Student: What surface of the target, RNase P component 4, does this nanobody cover?

Tutor: A mostly helical face, where hydrophobic side chains lie among charged ones, plus the N-terminal tip. Every structure and outcome here is a computational prediction, judged at the interface, and none is measured.

Student: The target sequence is: MPERSRNKPEWQIRIAKERIDILFSEAVKTKDTHLRKRYMRLAKKIGMRYNVRLGEKKRLFCSHCFHYFGAEAKRRLKNGKIVIACPGCKRIARQVYK

The starting nanobody, numbered sequentially along its chain, is: QVQLQESGGGLVQAGGSLRLSCAASGNIFYISVFGWYRQAPGKEREFVAGISEKIDTVYADSVKGRFTISRDNAKNTVYLQMNSLKPEDTAVYYCAVEDLTARADFELHLYWGQGTQVTVSS

First comes V33→L in CDR1, where the valine packs against the target's M1, I15 and R19. Is it predicted to enhance binding?

Tutor: No, it sharply reduces predicted binding compared with the starting design, our reference. No reliable pose emerges, perhaps because leucine is too long for this spot.

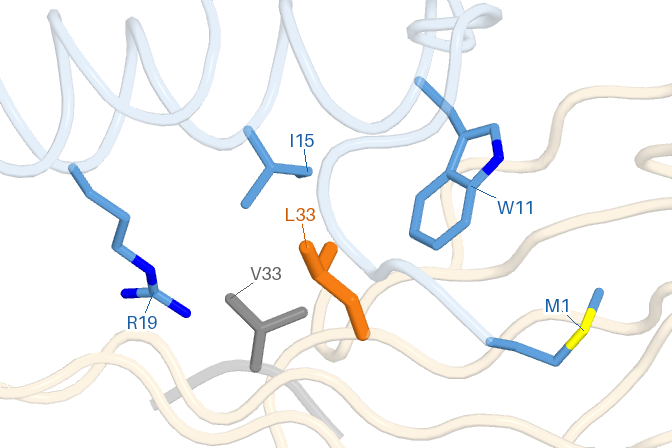
V33→L beside target M1, W11, I15 and R19, with the old side chain gray, the new one orange and target residues blue. Throughout, dashed lines are the polar contacts of just the one model drawn; the text counts only contacts that most of the models share.

Student: CDR3's A102 grazes the target's R38. Gain, loss or no change from A102→L?

Tutor: A predicted loss. The placement becomes uncertain, so crowding by the larger side chain is only a guess.

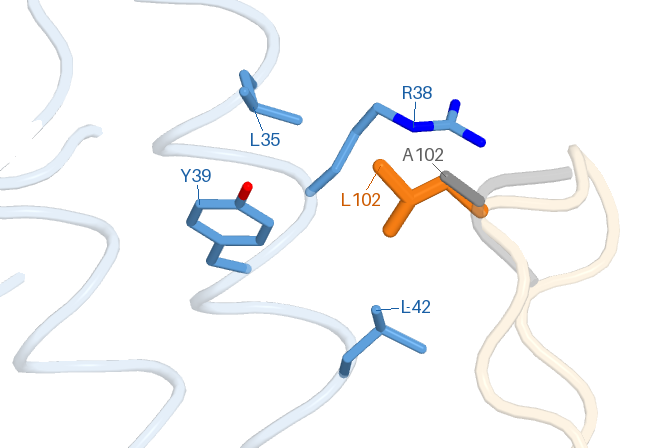
A102→L near target L35, R38, Y39 and L42.

Student: Next, V33→I with E98→R. In CDR3, E98 makes a salt bridge and backbone hydrogen bond to target R19, and a hydrogen bond to target Y50. Does this variant outperform the reference?

Tutor: No, it is predicted to underperform badly, with no dependable pose. Arginine facing R19 could turn attraction into repulsion, but the isoleucine may also contribute.

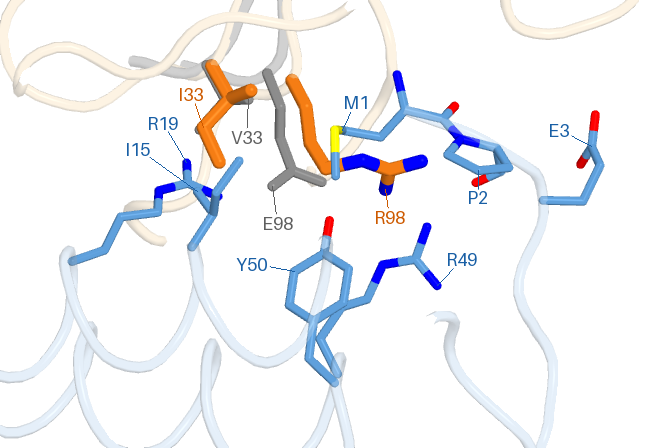
V33→I and E98→R, overlaid on the reference pose, near target I15, R19 and Y50.

Student: CDR2's S52 touches target I15 and hydrogen-bonds to E18, while CDR3's F106 lies against target R38, R41 and L42. Does S52→I with F106→I enhance binding?

Tutor: No, predicted binding falls steeply, and the pose is unresolved. A hydroxyl and an aromatic ring disappear together, so their costs can't be separated.

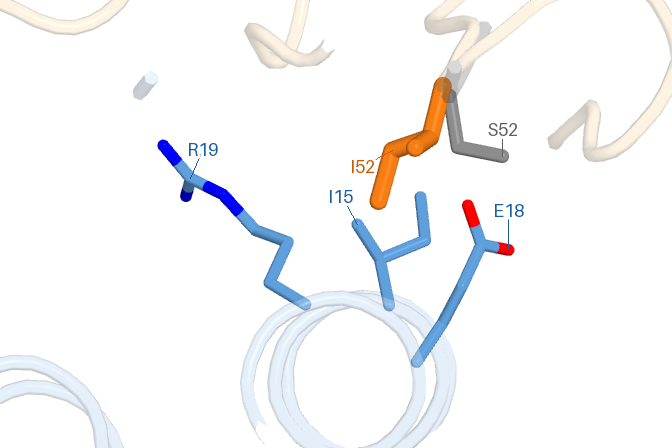
S52→I, overlaid on the reference pose, near target I15, E18 and R19.

Student: Gain, loss or no change from F106→V with A104→V, whose alanine has no stable target contact?

Tutor: A large computed loss, again without a trustworthy pose. Valine probably covers less surface than the ring, though either mutation could be responsible.

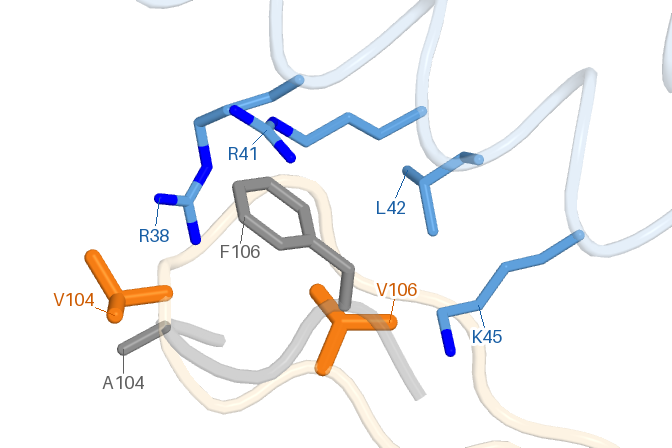
A104→V and F106→V, overlaid on the reference pose, near target R38, R41, L42 and K45.

Student: Does S52→K, replacing the serine beside target I15 and E18, outperform the reference?

Tutor: No, it underperforms badly in the prediction and finds no convincing placement. Lysine could in principle pair with E18, but this result and the isoleucine variant suggest room for only a small residue.

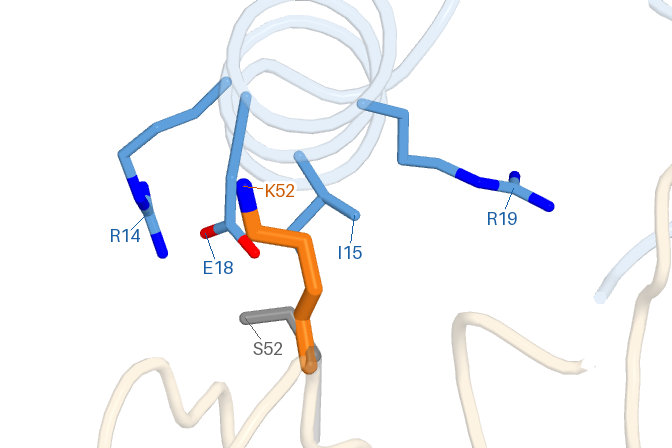
S52→K, overlaid on the reference pose, near target R14, I15, E18 and R19.

Student: CDR2's E53 only brushes the target's E18. Does E53→R enhance binding?

Tutor: Yes, it enhances predicted binding and becomes the reference. The arginine also just brushes E18, while binder Y37, E98 and L100 lose packing against target M1, Y50 and I46, respectively. Contacts don't explain the gain, though removing a negative charge near E18 may help.

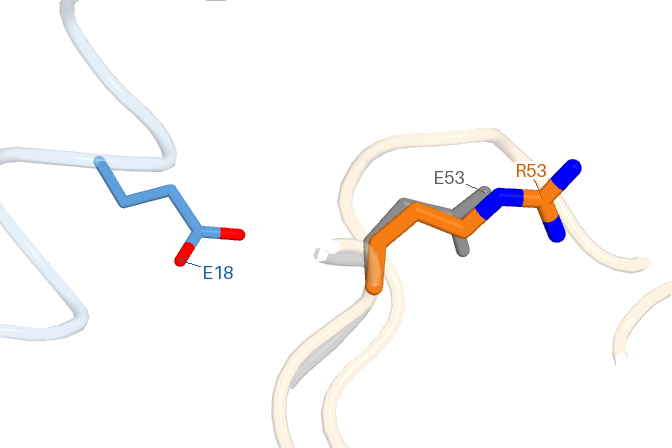
E53→R beside target E18.

Student: Also in CDR2, D56 forms a salt bridge with target R14 but sits near the like-charged E18, and V58 rests on target W11. Gain, loss or no change from D56→T with V58→G?

Tutor: A predicted gain, so both join E53→R in the reference. T56 packs against R14 and I15 and hydrogen-bonds to E18, while G58 scarcely reaches W11. Binder Y37 regains its packing on M1, and E98 loses its bond to Y50. Trading repulsion for a hydrogen bond plausibly outweighs the lost salt bridge, but neither mutation is isolated.

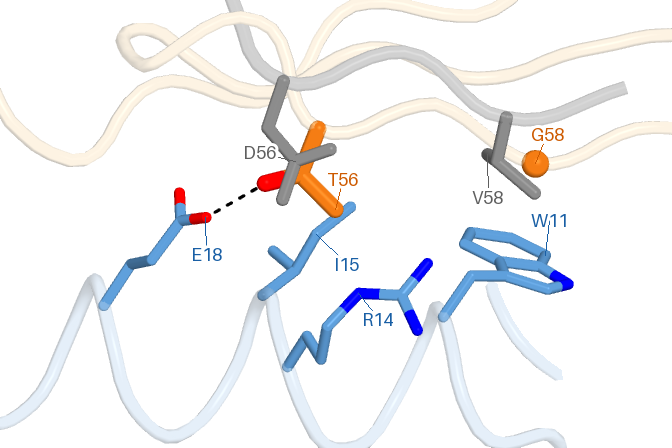
D56→T and V58→G near target W11, R14, I15 and E18.

Student: V33 now touches target I15 and R19. Does V33→L outperform this reference?

Tutor: No, it is expected to underperform severely, once more with no reliable pose. That strengthens the case for a tight space here.

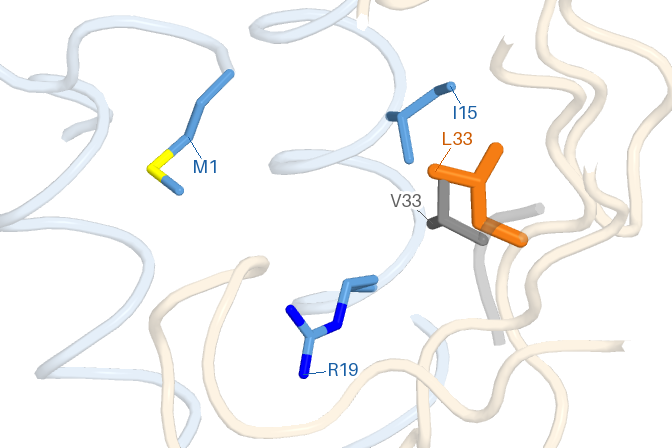
V33→L near target M1, I15 and R19.

Student: Neither CDR1's S32 nor A102 holds a steady target contact now. Does S32→D with A102→L enhance binding?

Tutor: No, modelled binding drops sharply and the placement is uncertain. A102→L was unfavorable alone earlier, so the aspartate's share is unclear.

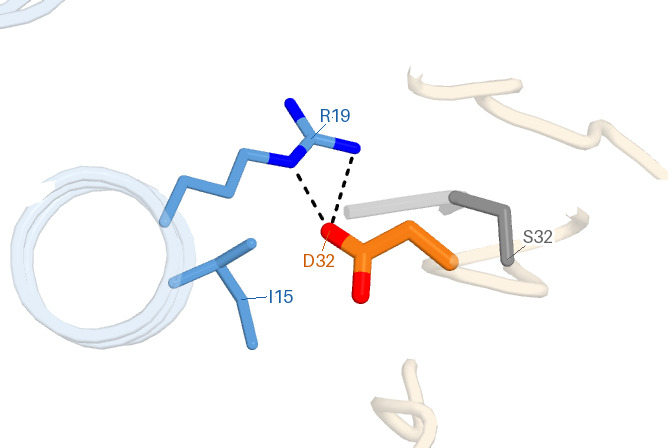
S32→D near target I15 and R19.

Student: CDR2's K54 lies against target E18 and I22. Gain, loss or no change from S32→D with K54→F?

Tutor: A large predicted loss. F54 touches the same residues and D32 makes no lasting contact, so packing doesn't explain it. Losing a positive charge near E18 might matter.

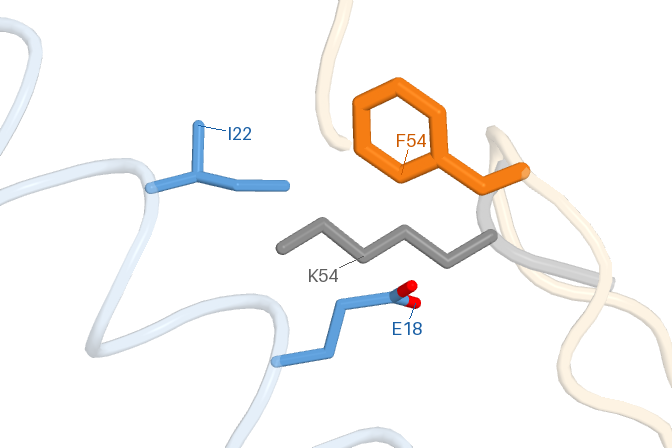
K54→F beside target E18 and I22.

Student: CDR1's I31 packs against target R19, I22 and L23, with a backbone hydrogen bond to R19. CDR3's V97 grazes target M1. Does I31→L with V97→N outperform the reference?

Tutor: No, it falls far behind in the prediction. L31 keeps the hydrogen bond but stops packing on R19, and N97 has no stable contact. The pose shifts: binder T57 bonds to target R14 and E98 regains Y50, but backbone bonds from E98 to R19 and A104 to target R38 break. Either mutation might have loosened the hold on R19.

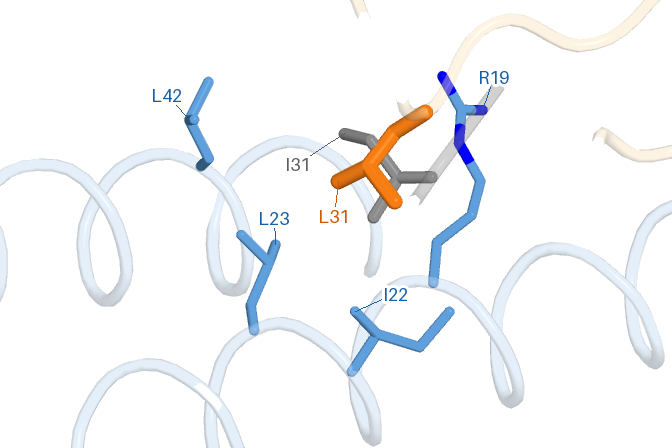
I31→L near target R19, I22, L23 and L42.

Student: CDR3's L108 now nestles against target R19, L42 and I46. Does L108→I enhance binding?

Tutor: No, it reduces predicted binding. The pose moves, leaving I108 against target K45, I46 and R49. Despite new contacts elsewhere, binder Y37 loses its packing on M1 and A104 its bond to R38. Leucine's shape seems better suited to the space between R19 and L42.

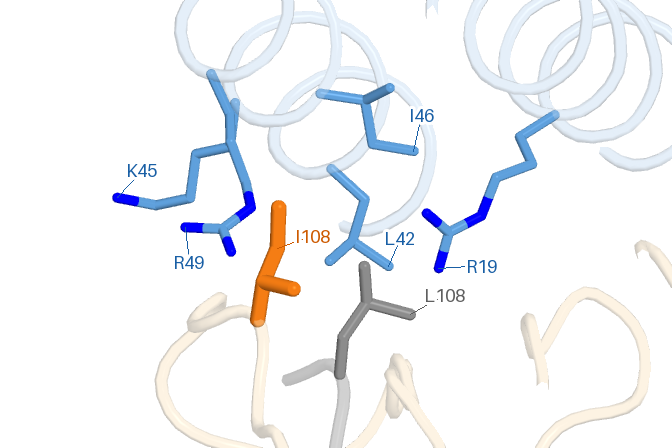
L108→I near target R19, L42, K45, I46 and R49.

Student: Gain, loss or no change from K54→F alone, beside target E18 and I22?

Tutor: A computed loss, though milder than with S32→D, suggesting the aspartate carries its own cost. The ring keeps both contacts, so lysine's charge or flexibility probably matters.

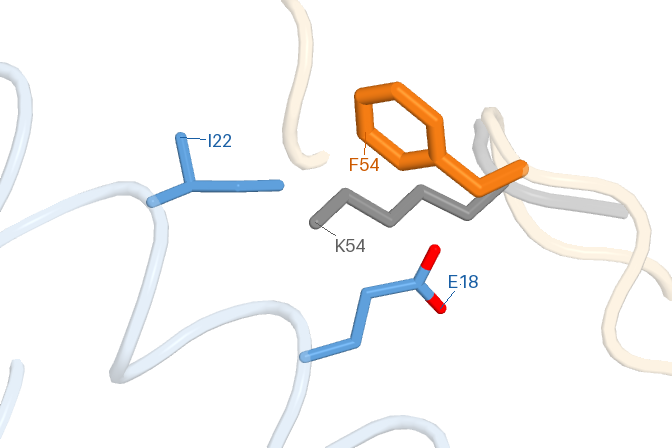
K54→F beside target E18 and I22.

Student: In CDR1, Y30 leans on target E26 and F34 skims target M1. Does Y30→K with F34→G outperform the reference?

Tutor: No, it is predicted to underperform heavily, with no settled pose. Lysine might suit E26, but glycine could deprive the nanobody's own fold of support. The effects can't be separated.

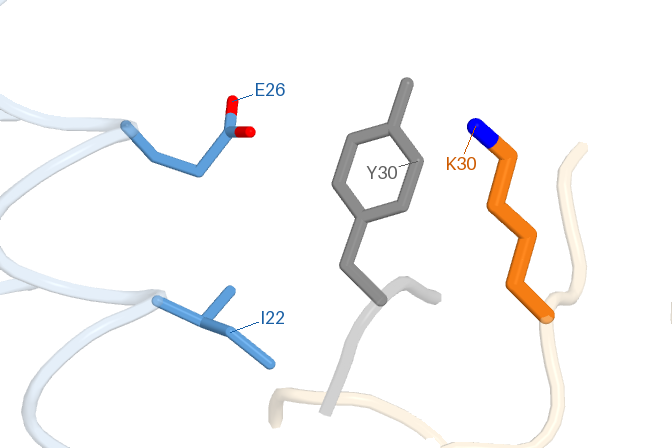
Y30→K, overlaid on the reference pose, near target I22 and E26.

Student: In CDR3, R103 has no lasting target contact, and E107 forms a salt bridge with target K45. Does R103→G with E107→G enhance binding?

Tutor: Yes, predicted binding improves, and both enter the reference. G103's backbone hydrogen-bonds to target R38, replacing A104's bond, while G107 makes no steady contact. Glycines may let the loop settle more comfortably, and removing an arginine near R38 could ease repulsion. Neither mutation can claim the credit alone.

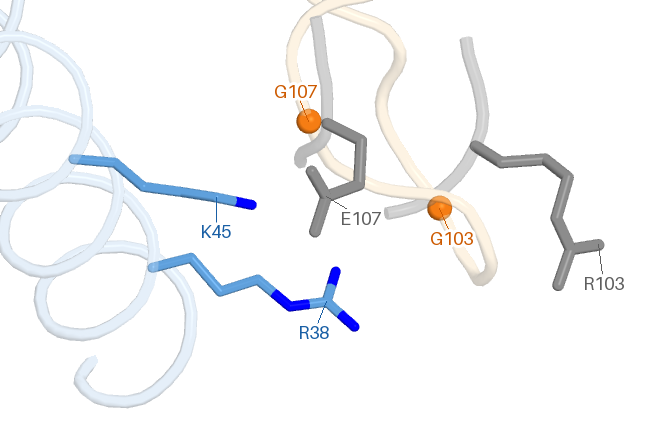
R103→G and E107→G near target R38 and K45.

Student: K54 now touches target E18, and F106 covers target L35, R38 and Y39. Gain, loss or no change from K54→F with F106→P?

Tutor: A large modelled loss. Both keep their partners, and binder L100 gains target R19, but L108 loses L42. K54→F was already unfavorable, and proline may additionally constrain the loop.

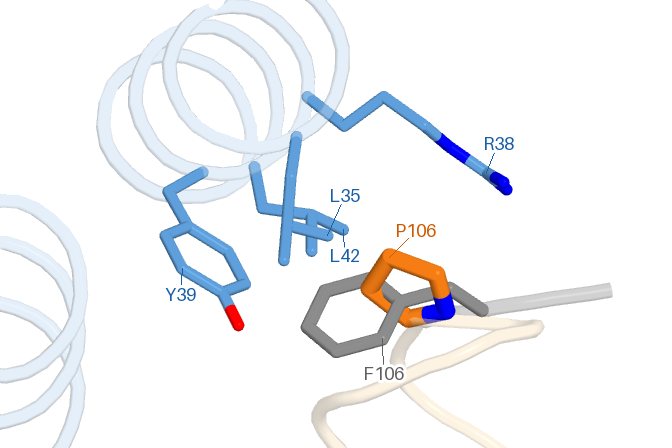
F106→P, with the old binder overlaid on the new pose, near target L35, R38, Y39 and L42.

Student: CDR2's Y59 just reaches target W11, and L108 sits against R19, L42 and I46. Does Y59→E with L108→F outperform the reference?

Tutor: No, it is expected to underperform by a wide margin. E59 has no stable contact, and F108 lies against target K45, I46 and R49, as isoleucine did. Binder E98 regains its bond to Y50, but G103 loses R38 and F106 loses Y39. A poor fit at 108 is plausible, although Y59→E may contribute.

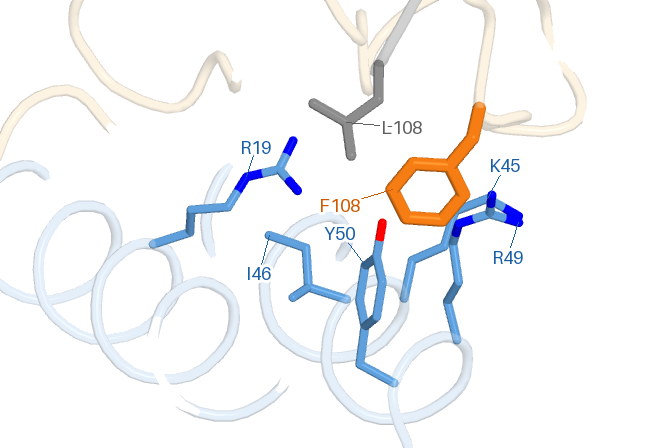
L108→F, with the old binder overlaid on the new pose, near target R19, K45, I46, R49 and Y50.

Student: Which design comes out best overall?

Tutor: The one carrying E53→R, D56→T, V58→G, R103→G and E107→G. It is predicted to bind far better than the start, with a confidently modelled interface.

Its sequence is: QVQLQESGGGLVQAGGSLRLSCAASGNIFYISVFGWYRQAPGKEREFVAGISRKITTGYADSVKGRFTISRDNAKNTVYLQMNSLKPEDTAVYYCAVEDLTAGADFGLHLYWGQGTQVTVSS

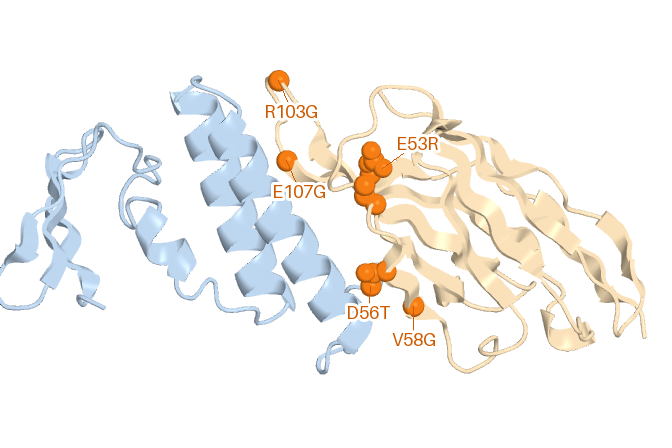
The final complex, with the target pale blue, the binder pale orange and side chains differing from the start as orange spheres.

Student: So what does this target want from a binder?

Tutor: The predictions favor surrounding the target's R19 with closely fitting hydrophobic residues, I31, V33 and L108, and pairing it with the acidic E98. Near the target's E18, they favor small hydroxyl groups at 52 and 56, with positive residues at 53 and 54. Framework Y37 and F47 hold the target's N-terminus and W11. In CDR3, they favor an aromatic F106 over target L35, R38 and Y39, and the glycine pair, with G103's backbone bonding to R38.

They disfavor larger side chains at binder positions 33, 52 and 102, reshaping L108, an aromatic at 54, and probably acids at 32, 53 or 56. Preferences drawn only from paired mutations, including those at 31, 56, 98, 103, 106 and 107, remain tentative.